# Mutating a nanobody against a Micromonosporaceae anti-sigma factor antagonist

The target was an anti-sigma factor antagonist from Micromonosporaceae: MNVSRHDDGAGAVRLALAGELELSTVDQLREHVTREFGTVQRPQQLVIDMAAVTFCDSTGLAALIDARATAADHHADFSVINPSRMTRTIMQVTGLLELLTGADEPCPL

The starting nanobody, numbered sequentially along its chain, was: QVQLVESGGGPVEAGGSLRLSCAASGRISDRLFFAWFRQAPGKEREFLSVLFWRVGISSIADSVKGRFTMSRDPAKITVYLQMNGLKPEDTAVYYCAASRRLSLPFFSNGGGVDDWGQGTQVTVSS

In silico complex, binder last:
């Protein structure tokens, strides 16, 4: 899995994930999130972009929830954007969709 | 891996309530999903509810929404299914499940479940 960091301006950091988000890869996300909030320039908003994520299991969902908790601990806004149709459906049926995508889900166009 | 022991089943009159318990032991991870399923005689296994252990957030199947709720006790590593307004059609064997992976077959009949309990019988008399 690859994690690309994008400074979207106005205190927003977007971590673009590519590949599979699962047991062998979730530590990469966790390390990037920890790094973002361990620096002097802490983001005011963390966005996890899943457009290039091809697979996400329960370990992946746990890592996203952990990222949300870390952002909340540092008073930053958090959202997941562009989950695949399958990943979004799993988030819906588990009750995690609103938690991860925010109250105003941006439905990817 | 994870051992699951259900309890709290038994006979109950229509309109009554039961609370099922599922005690978990073994290799417990906070990344586990816990779920309840049921299987009535002559029917396929049916998904009822799921709870993500890390955050305690649960979701309930539409067929039982408003009557059934799922919860946990982290100190006892136990999940519960509270069943209210029971009907004869709720008669089934109820299964607890734990899984690290979720897939669409999981929500239809428990496809891909890692660990199952032995089940507990619920019998609702009319």
């Amino acid at each position: 899995m690859n994690v690309s960091r994008h400074d979207d301006g106005a205190g927003a950091v977007r971590l673009a994930l590519a590949g599979e988000l699962e047991l062998s890869t979730v530590d990469q996300l966790r390390e990037h999130v920890t790094r973002e909030f361990g620096t002097v320039q802490r983001p005011q908003q963390l966005v996890i972009d899943m457009a290039a994520v091809t697979f996400c299991d329960s370990t992946g969902l746990a890592a996203l929830i952990d990222a949300r908790a870390t952002a909340a601990d540092h008073h930053a806004d958090f959202s997941v954007i562009n989950p695949s149709r399958m990943t979004r459906t799993i988030m819906q049926v588990t009750g995690l969709l609103e938690l991860l995508t925010g109250a105003d889900e941006p439905c990817p166009l | 891996q994870v051992q699951l022991v259900e309890s709290g089943g038994g006979p109950v009159e229509a309109g009554g309530s039961l609370r099922l318990s599922c005690a978990a032991s073994g290799r417990i991870s906070d990344r586990l999903f816990f779920a309840w399923f049921r299987q009535a005689p002559g029917k396929e296994r049916e998904f009822l509810s799921v709870l993500f252990w890390r955050v305690g957030i649960s979701s309930i199947a539409d067929s039982v929404k408003g009557r059934f709720t799922m919860s946990r006790d982290p100190a006892k590593i136990t999940v519960y299914l509270q069943m209210n307004g029971l009907k004869p059609e709720d008669t089934a064997v109820y299964y607890c499940a734990a899984s690290r992976r979720l897939s669409l077959p999981f929500f239809s009949n428990g496809g891909g479940v890692d660990d199952w309990g032995q089940g507990t019988q619920v019998t609702v008399s009319s």

All structures and all changes in binding described here came from computation, not from measurement.

## 1. p.Phe52Tyr + p.Ser99Asn

The mutant p.Phe52Tyr + p.Ser99Asn was less likely to bind, by the model, than its parent, the starting nanobody. Binder Phe52, in CDR2, had rested against target Ala62, Ile65 and Leu96, while Ser99 in CDR3 had no consistent partner. The mutant could not be placed reliably. A tyrosine hydroxyl may have suited that nonpolar patch poorly, though neither mutation was tested alone.

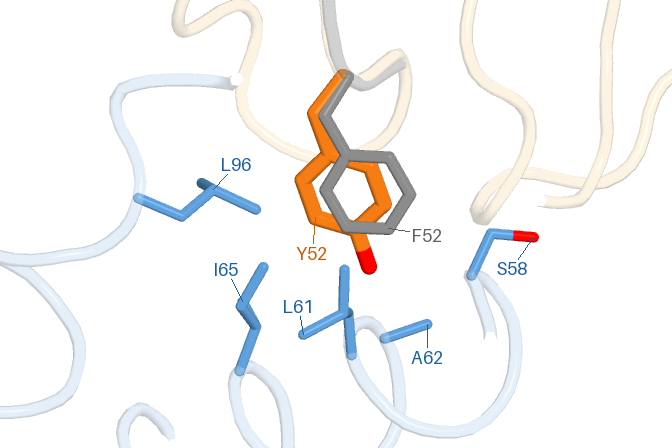
p.Phe52Tyr on the parent's pose near target Ala62, Ile65 and Leu96, with the old side chain gray, the new one orange and target residues blue. The close-ups each come from a single predicted structure, whose polar contacts are dashed; the text goes by what most predictions agree on, which may be fewer bonds.

## 2. p.Arg101Pro

On its own, p.Arg101Pro gave a predicted loss. The CDR3 arginine had lain against target Phe55, and no dependable pose emerged with proline. Proline has little reach and restricts the backbone, so it may have given up that contact or bent the loop.

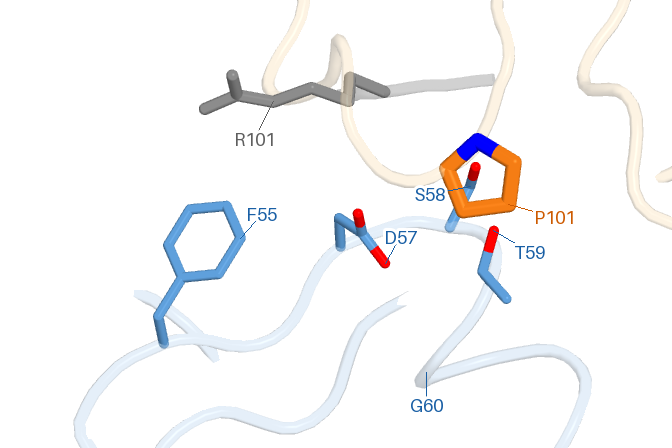
p.Arg101Pro on the parent's pose, near target Phe55, Asp57 and Ser58.

## 3. p.Arg54Lys + p.Ser58Leu

A predicted loss followed the CDR2 pair p.Arg54Lys + p.Ser58Leu. Binder Arg54 had formed a salt bridge with target Asp66, and binder Ser58 had only grazed target Thr94. The mutant's placement was uncertain. Lysine kept the positive charge, so the bulkier leucine may have been the trouble, but the contacts did not settle it.

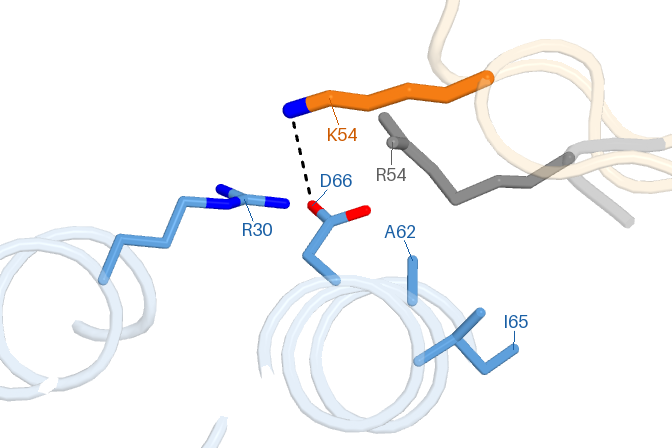
p.Arg54Lys beside target Arg30, Ala62, Ile65 and Asp66.

## 4. p.Phe52Ile + p.Ser59Glu

With p.Phe52Ile + p.Ser59Glu, the model found the nanobody less likely to bind. In CDR2, Phe52 had covered the patch around target Ile65, while Ser59 had hydrogen-bonded to the backbone of target Val93 and touched Thr94. No trustworthy pose replaced these contacts. Isoleucine offers less surface than a ring, and a charged glutamate cannot donate a hydrogen bond as serine can, so either could have hurt.

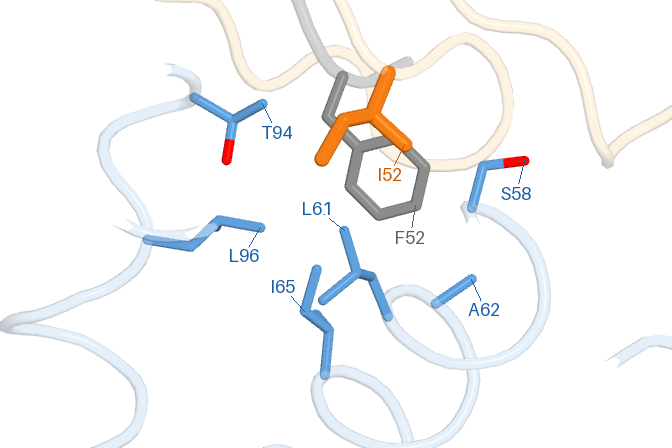
p.Phe52Ile among target Leu61, Ala62, Ile65 and Leu96.

## 5. p.Phe33Asn + p.Leu104Tyr

Combining p.Phe33Asn + p.Leu104Tyr produced a predicted loss. Phe33 in CDR1 had sat against target Ser58, Leu61 and Thr94, and Leu104 in CDR3 against target Met86 and Thr89. The model found no convincing arrangement for the mutant. Both mutations put polar groups where hydrocarbon had met the target, and both altered the size, which plausibly spoiled the fit.

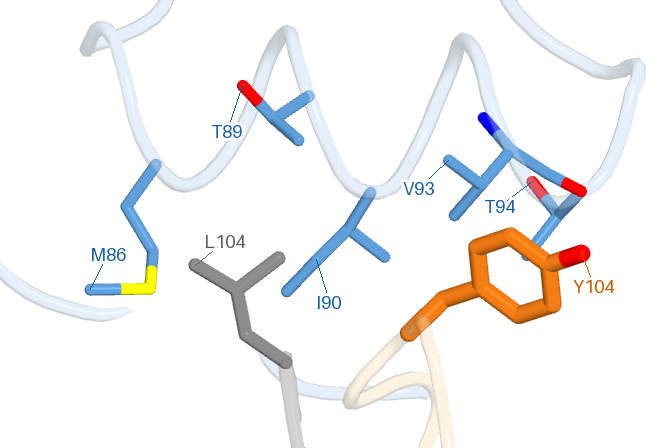
p.Leu104Tyr on the parent's pose, near target Met86, Thr89 and Ile90.

## 6. p.Arg101Trp + p.Phe107Arg

The CDR3 mutant p.Arg101Trp + p.Phe107Arg was less likely to bind, by the model. Binder Arg101 had contacted target Phe55, and binder Phe107 had covered target Val93; the new contacts could not be established. A charge facing valine seemed unfavorable, although the bulky tryptophan could also have contributed.

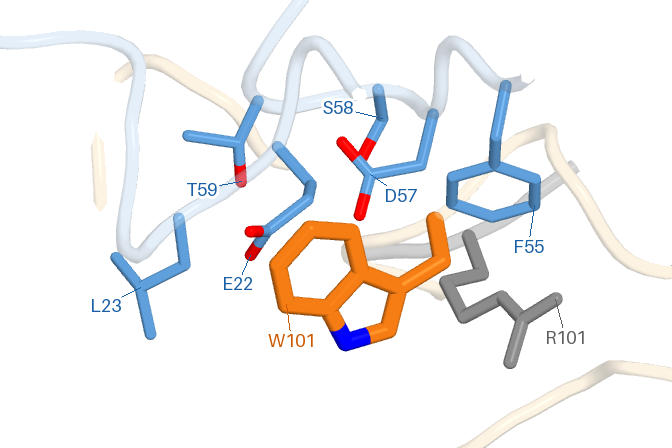
p.Arg101Trp on the parent's pose, near target Glu22, Leu23 and Phe55.

## 7. p.Phe52Asn + p.Arg101Thr

For p.Phe52Asn + p.Arg101Thr, the result was a predicted loss. Shorter polar side chains replaced the binder's ring beside target Ala62, Ile65 and Leu96 and its long arginine beside target Phe55. The pose was unresolved, but reduced nonpolar coverage at either site was a reasonable explanation.

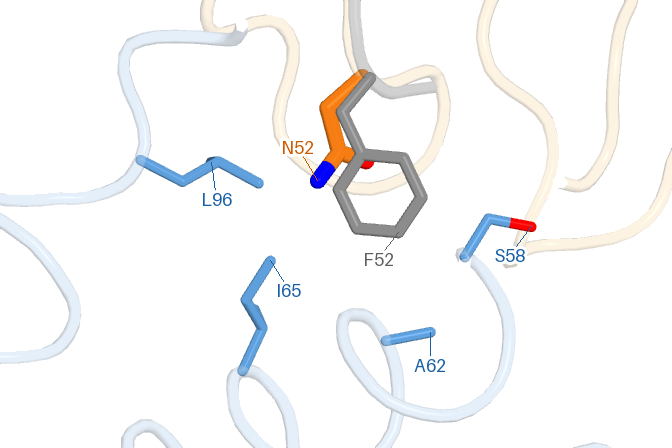
p.Phe52Asn on the parent's pose, near target Ser58, Ala62, Ile65 and Leu96.

## 8. p.Phe107Leu

The single mutation p.Phe107Leu made binding less likely in the model, leaving the starting nanobody as the parent. The CDR3 ring had leaned on target Val93, and the leucine version had no reliable pose. Since leucine is also hydrophobic, the ring's size or flat shape probably mattered.

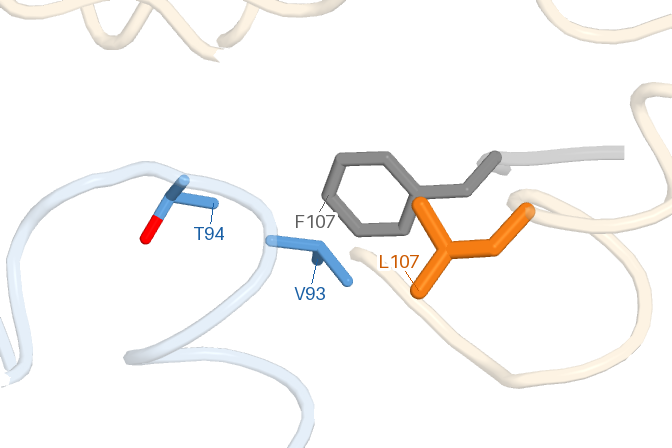
p.Phe107Leu beside target Val93 and Thr94.

## 9. p.Arg54His

The mutation p.Arg54His brought a large predicted gain, and this mutant became the parent. The CDR2 arginine had formed a salt bridge with target Asp66. Histidine hydrogen-bonded to the same aspartate and also settled against Ala62 and Ile65 on that target helix. Nearby, binder Phe52 picked up target Leu61.

The compact ring apparently served both the polar and nonpolar parts of the helix. A salt bridge near solvent often contributes little, so trading one for a hydrogen bond and closer packing can pay off.

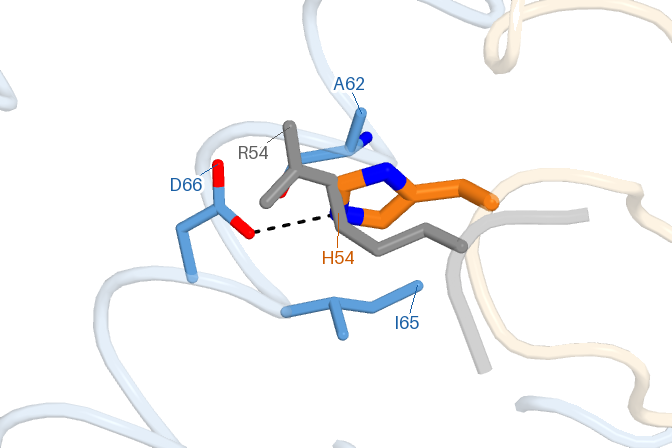
p.Arg54His beside target Ala62, Ile65 and Asp66.

## 10. p.Phe52Lys + p.His54Thr

Against the His54 parent, p.Phe52Lys + p.His54Thr was far less likely to bind, by the model. Binder Phe52 had spanned target Ser58, Leu61, Ala62, Ile65 and Leu96, with binder His54 alongside it, bonded to target Asp66. The mutant could not be positioned with confidence. Burying lysine in that mostly nonpolar patch was probably costly, and threonine may have been too short to stand in for histidine.

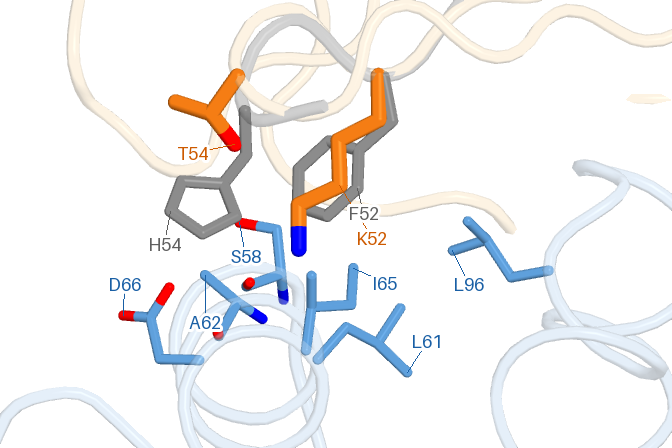
p.Phe52Lys + p.His54Thr on the parent's pose, near target Leu61, Ala62, Ile65 and Asp66.

## 11. p.Ser59Gly + p.Leu102Gly

Introducing p.Ser59Gly + p.Leu102Gly led to a predicted loss. Binder Gly59 lacked serine's hydrogen bond to the target Val93 backbone and only skimmed Thr94, Gly95 and Leu96. In CDR3, Gly102 gave up leucine's contact with target Ile90 and instead hydrogen-bonded through its backbone to target Ser58.

The pose also moved. Binder Ile57 reached target Ile65, but binder Arg31 lost its hydrogen bond to target Ser58 and its contact with target Thr59, and binder Phe33 left target Thr94. The new contacts seemingly did not repay those losses, and the glycines may have loosened the loops.

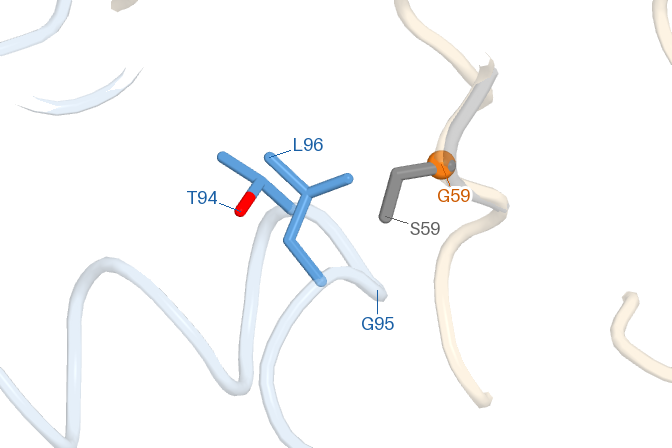
p.Ser59Gly near target Thr94, Gly95 and Leu96, with the parent laid onto the mutant's pose.

## 12. p.Phe33Leu + p.Phe52Ile

A large predicted loss came with p.Phe33Leu + p.Phe52Ile. The two binder rings had shared target Ser58 and Leu61, with Phe33 extending to target Thr94 and Phe52 to target Ala62, Ile65 and Leu96. No credible pose remained. Both replacements were hydrophobic, which suggested that greasiness alone could not make up for aromatic bulk and shape.

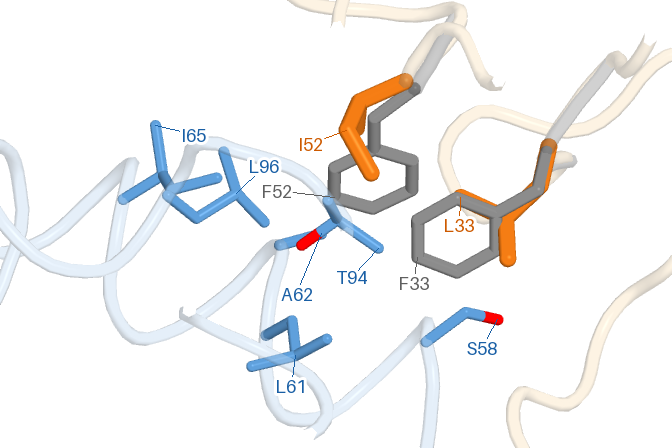
p.Phe33Leu + p.Phe52Ile on the parent's pose, near target Ser58, Leu61, Ile65 and Thr94.

## 13. p.Leu104His + p.Phe107Tyr

By the model, p.Leu104His + p.Phe107Tyr made the nanobody much less likely to bind. In CDR3, Leu104 had touched target Met86, whereas His104 found no lasting partner. Binder Tyr107 kept the ring's contact with target Val93 and added Thr89. These modest changes did not fully explain so large a drop, though bringing polar groups toward a largely nonpolar helix face may have carried a cost.

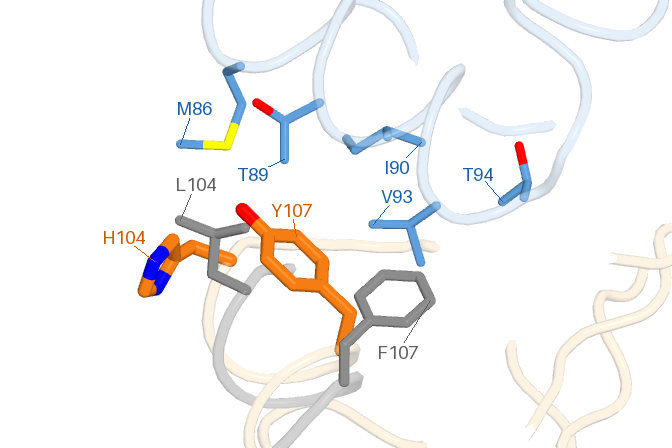
p.Leu104His + p.Phe107Tyr beside target Met86, Thr89, Ile90 and Val93.

## 14. p.Phe52Asn + p.Leu104Trp

The pair p.Phe52Asn + p.Leu104Trp showed a large predicted loss. It removed the binder's ring from the patch around target Ile65 and greatly enlarged the side chain that had met target Met86. Without a reliable pose, it was unclear whether tryptophan could fit there.

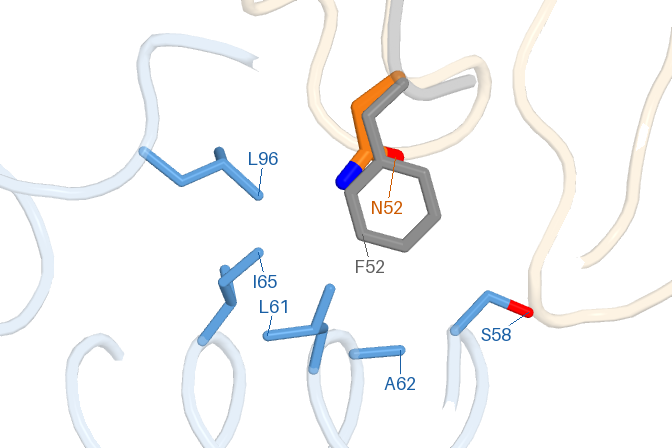
p.Phe52Asn on the parent's pose, near target Leu61, Ala62, Ile65 and Leu96.

## 15. p.Phe52Asn

Alone, p.Phe52Asn left the nanobody far less likely to bind, by the model, and the His54 mutant remained the parent. The new pose was uncertain, but a small amide presumably could not cover target Ser58, Leu61, Ala62, Ile65 and Leu96 as the ring had. Because this mutation sufficed for a large predicted loss, the previous mutant said little about tryptophan at binder position 104.

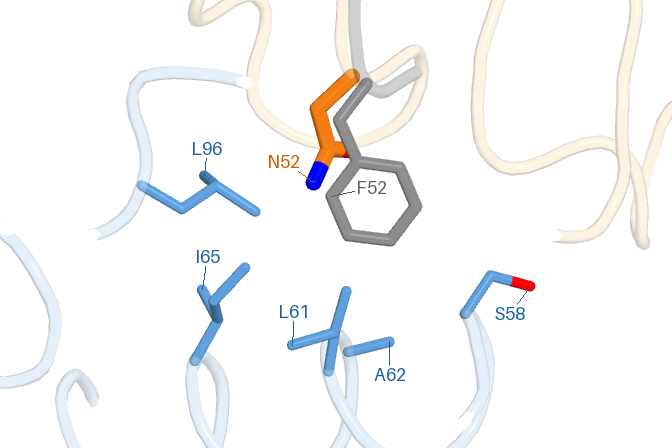
p.Phe52Asn overlaid on the parent's pose, with target Ser58, Leu61, Ala62, Ile65 and Leu96.

## 16. p.Arg31Asn + p.Ser59Thr

With p.Arg31Asn + p.Ser59Thr, the nanobody was more likely to bind, by the model, and both mutations were carried forward. Arg31 in CDR1 had touched target Thr59 and Ala62 but sat near the like charge of target Arg30. Asn31 removed that pairing, kept a backbone hydrogen bond to target Ser58 and nestled against that serine.

Binder Thr59 preserved the hydrogen bond to the target Val93 backbone and the contact with Thr94, while adding packing against Val93. Elsewhere, binder Leu104 lost target Met86. Reduced repulsion and threonine's extra methyl group were both plausible benefits, but their effects could not be separated.

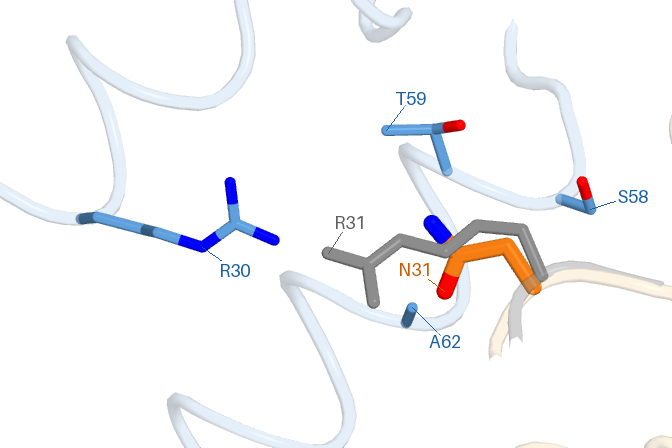
p.Arg31Asn beside target Arg30, Ser58, Thr59 and Ala62.

## 17. p.His54Lys + p.Arg101Met

The mutant p.His54Lys + p.Arg101Met gave a predicted gain and replaced the parent. Binder Lys54 kept histidine's contacts with target Ala62 and Ile65 and turned the hydrogen bond with Asp66 into a salt bridge. Binder Met101 lay against target Phe55, as arginine had. Binder Leu104 regained target Met86, while binder Phe52 lost target Ser58.

Lysine may have combined packing with charge pairing, and methionine may have suited the aromatic neighbor by being long and uncharged. Neither could be credited alone. Lys54 had also appeared in the third mutant's predicted loss, so its value may have depended on the accompanying mutations.

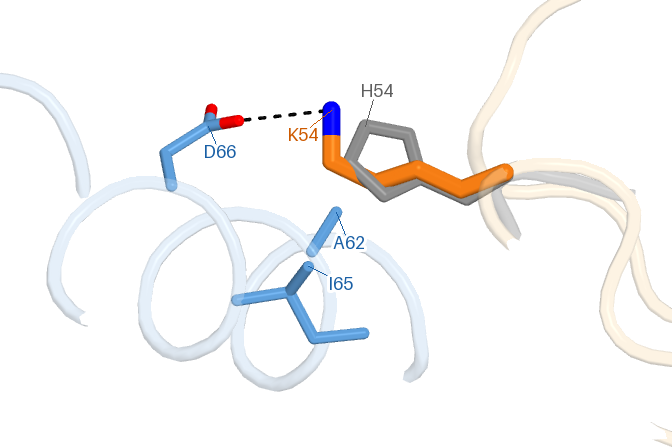
p.His54Lys beside target Ala62, Ile65 and Asp66.

## The best design and what the target wanted

The best design carried p.Arg31Asn + p.Arg54Lys + p.Ser59Thr + p.Arg101Met. By the model, it was far more likely to bind than the starting nanobody, and its interface was predicted with confidence.

Its sequence was: QVQLVESGGGPVEAGGSLRLSCAASGRISDNLFFAWFRQAPGKEREFLSVLFWKVGISTIADSVKGRFTMSRDPAKITVYLQMNGLKPEDTAVYYCAASRMLSLPFFSNGGGVDDWGQGTQVTVSS

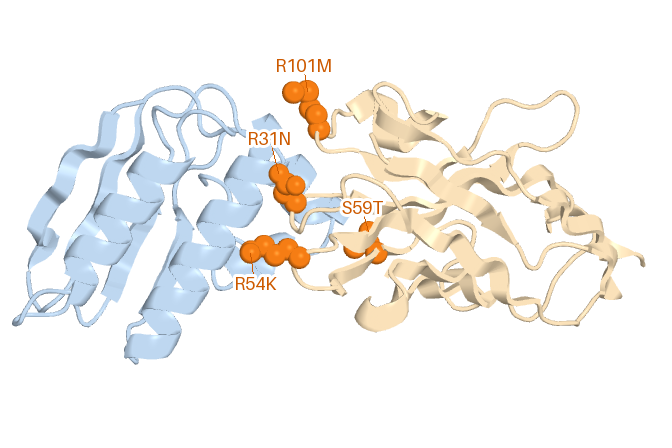
The whole final complex, with the target pale blue, the binder pale orange and side chains that differ from the start as orange spheres.

The predictions favored an aromatic core of binder Phe33, Phe52 and Phe107, set against the target helices bearing Leu61, Ile65, Ile90 and Val93. Single mutations supported Phe52 and Phe107, whereas Phe33 was changed only in pairs. Around them, binder Val50, Val55, Ile57, Leu102 and Leu104 supplied nonpolar contacts, though the first three were never varied.

At binder position 54, the predictions favored a side chain that could lie against target Ala62 and Ile65 while engaging Asp66, as histidine and lysine did. With support only from paired mutations, they also favored a neutral polar residue at binder position 31, a small hydroxyl-bearing one at 59 for the target Val93 backbone, and a long, flexible one at 101 beside target Phe55.

The predictions disfavored smaller or polar replacements for the core rings, as well as proline at binder position 101. Glycines at 59 and 102 together also fared poorly, as did every pair that replaced Leu104, and a positive charge near target Arg30 appeared best avoided.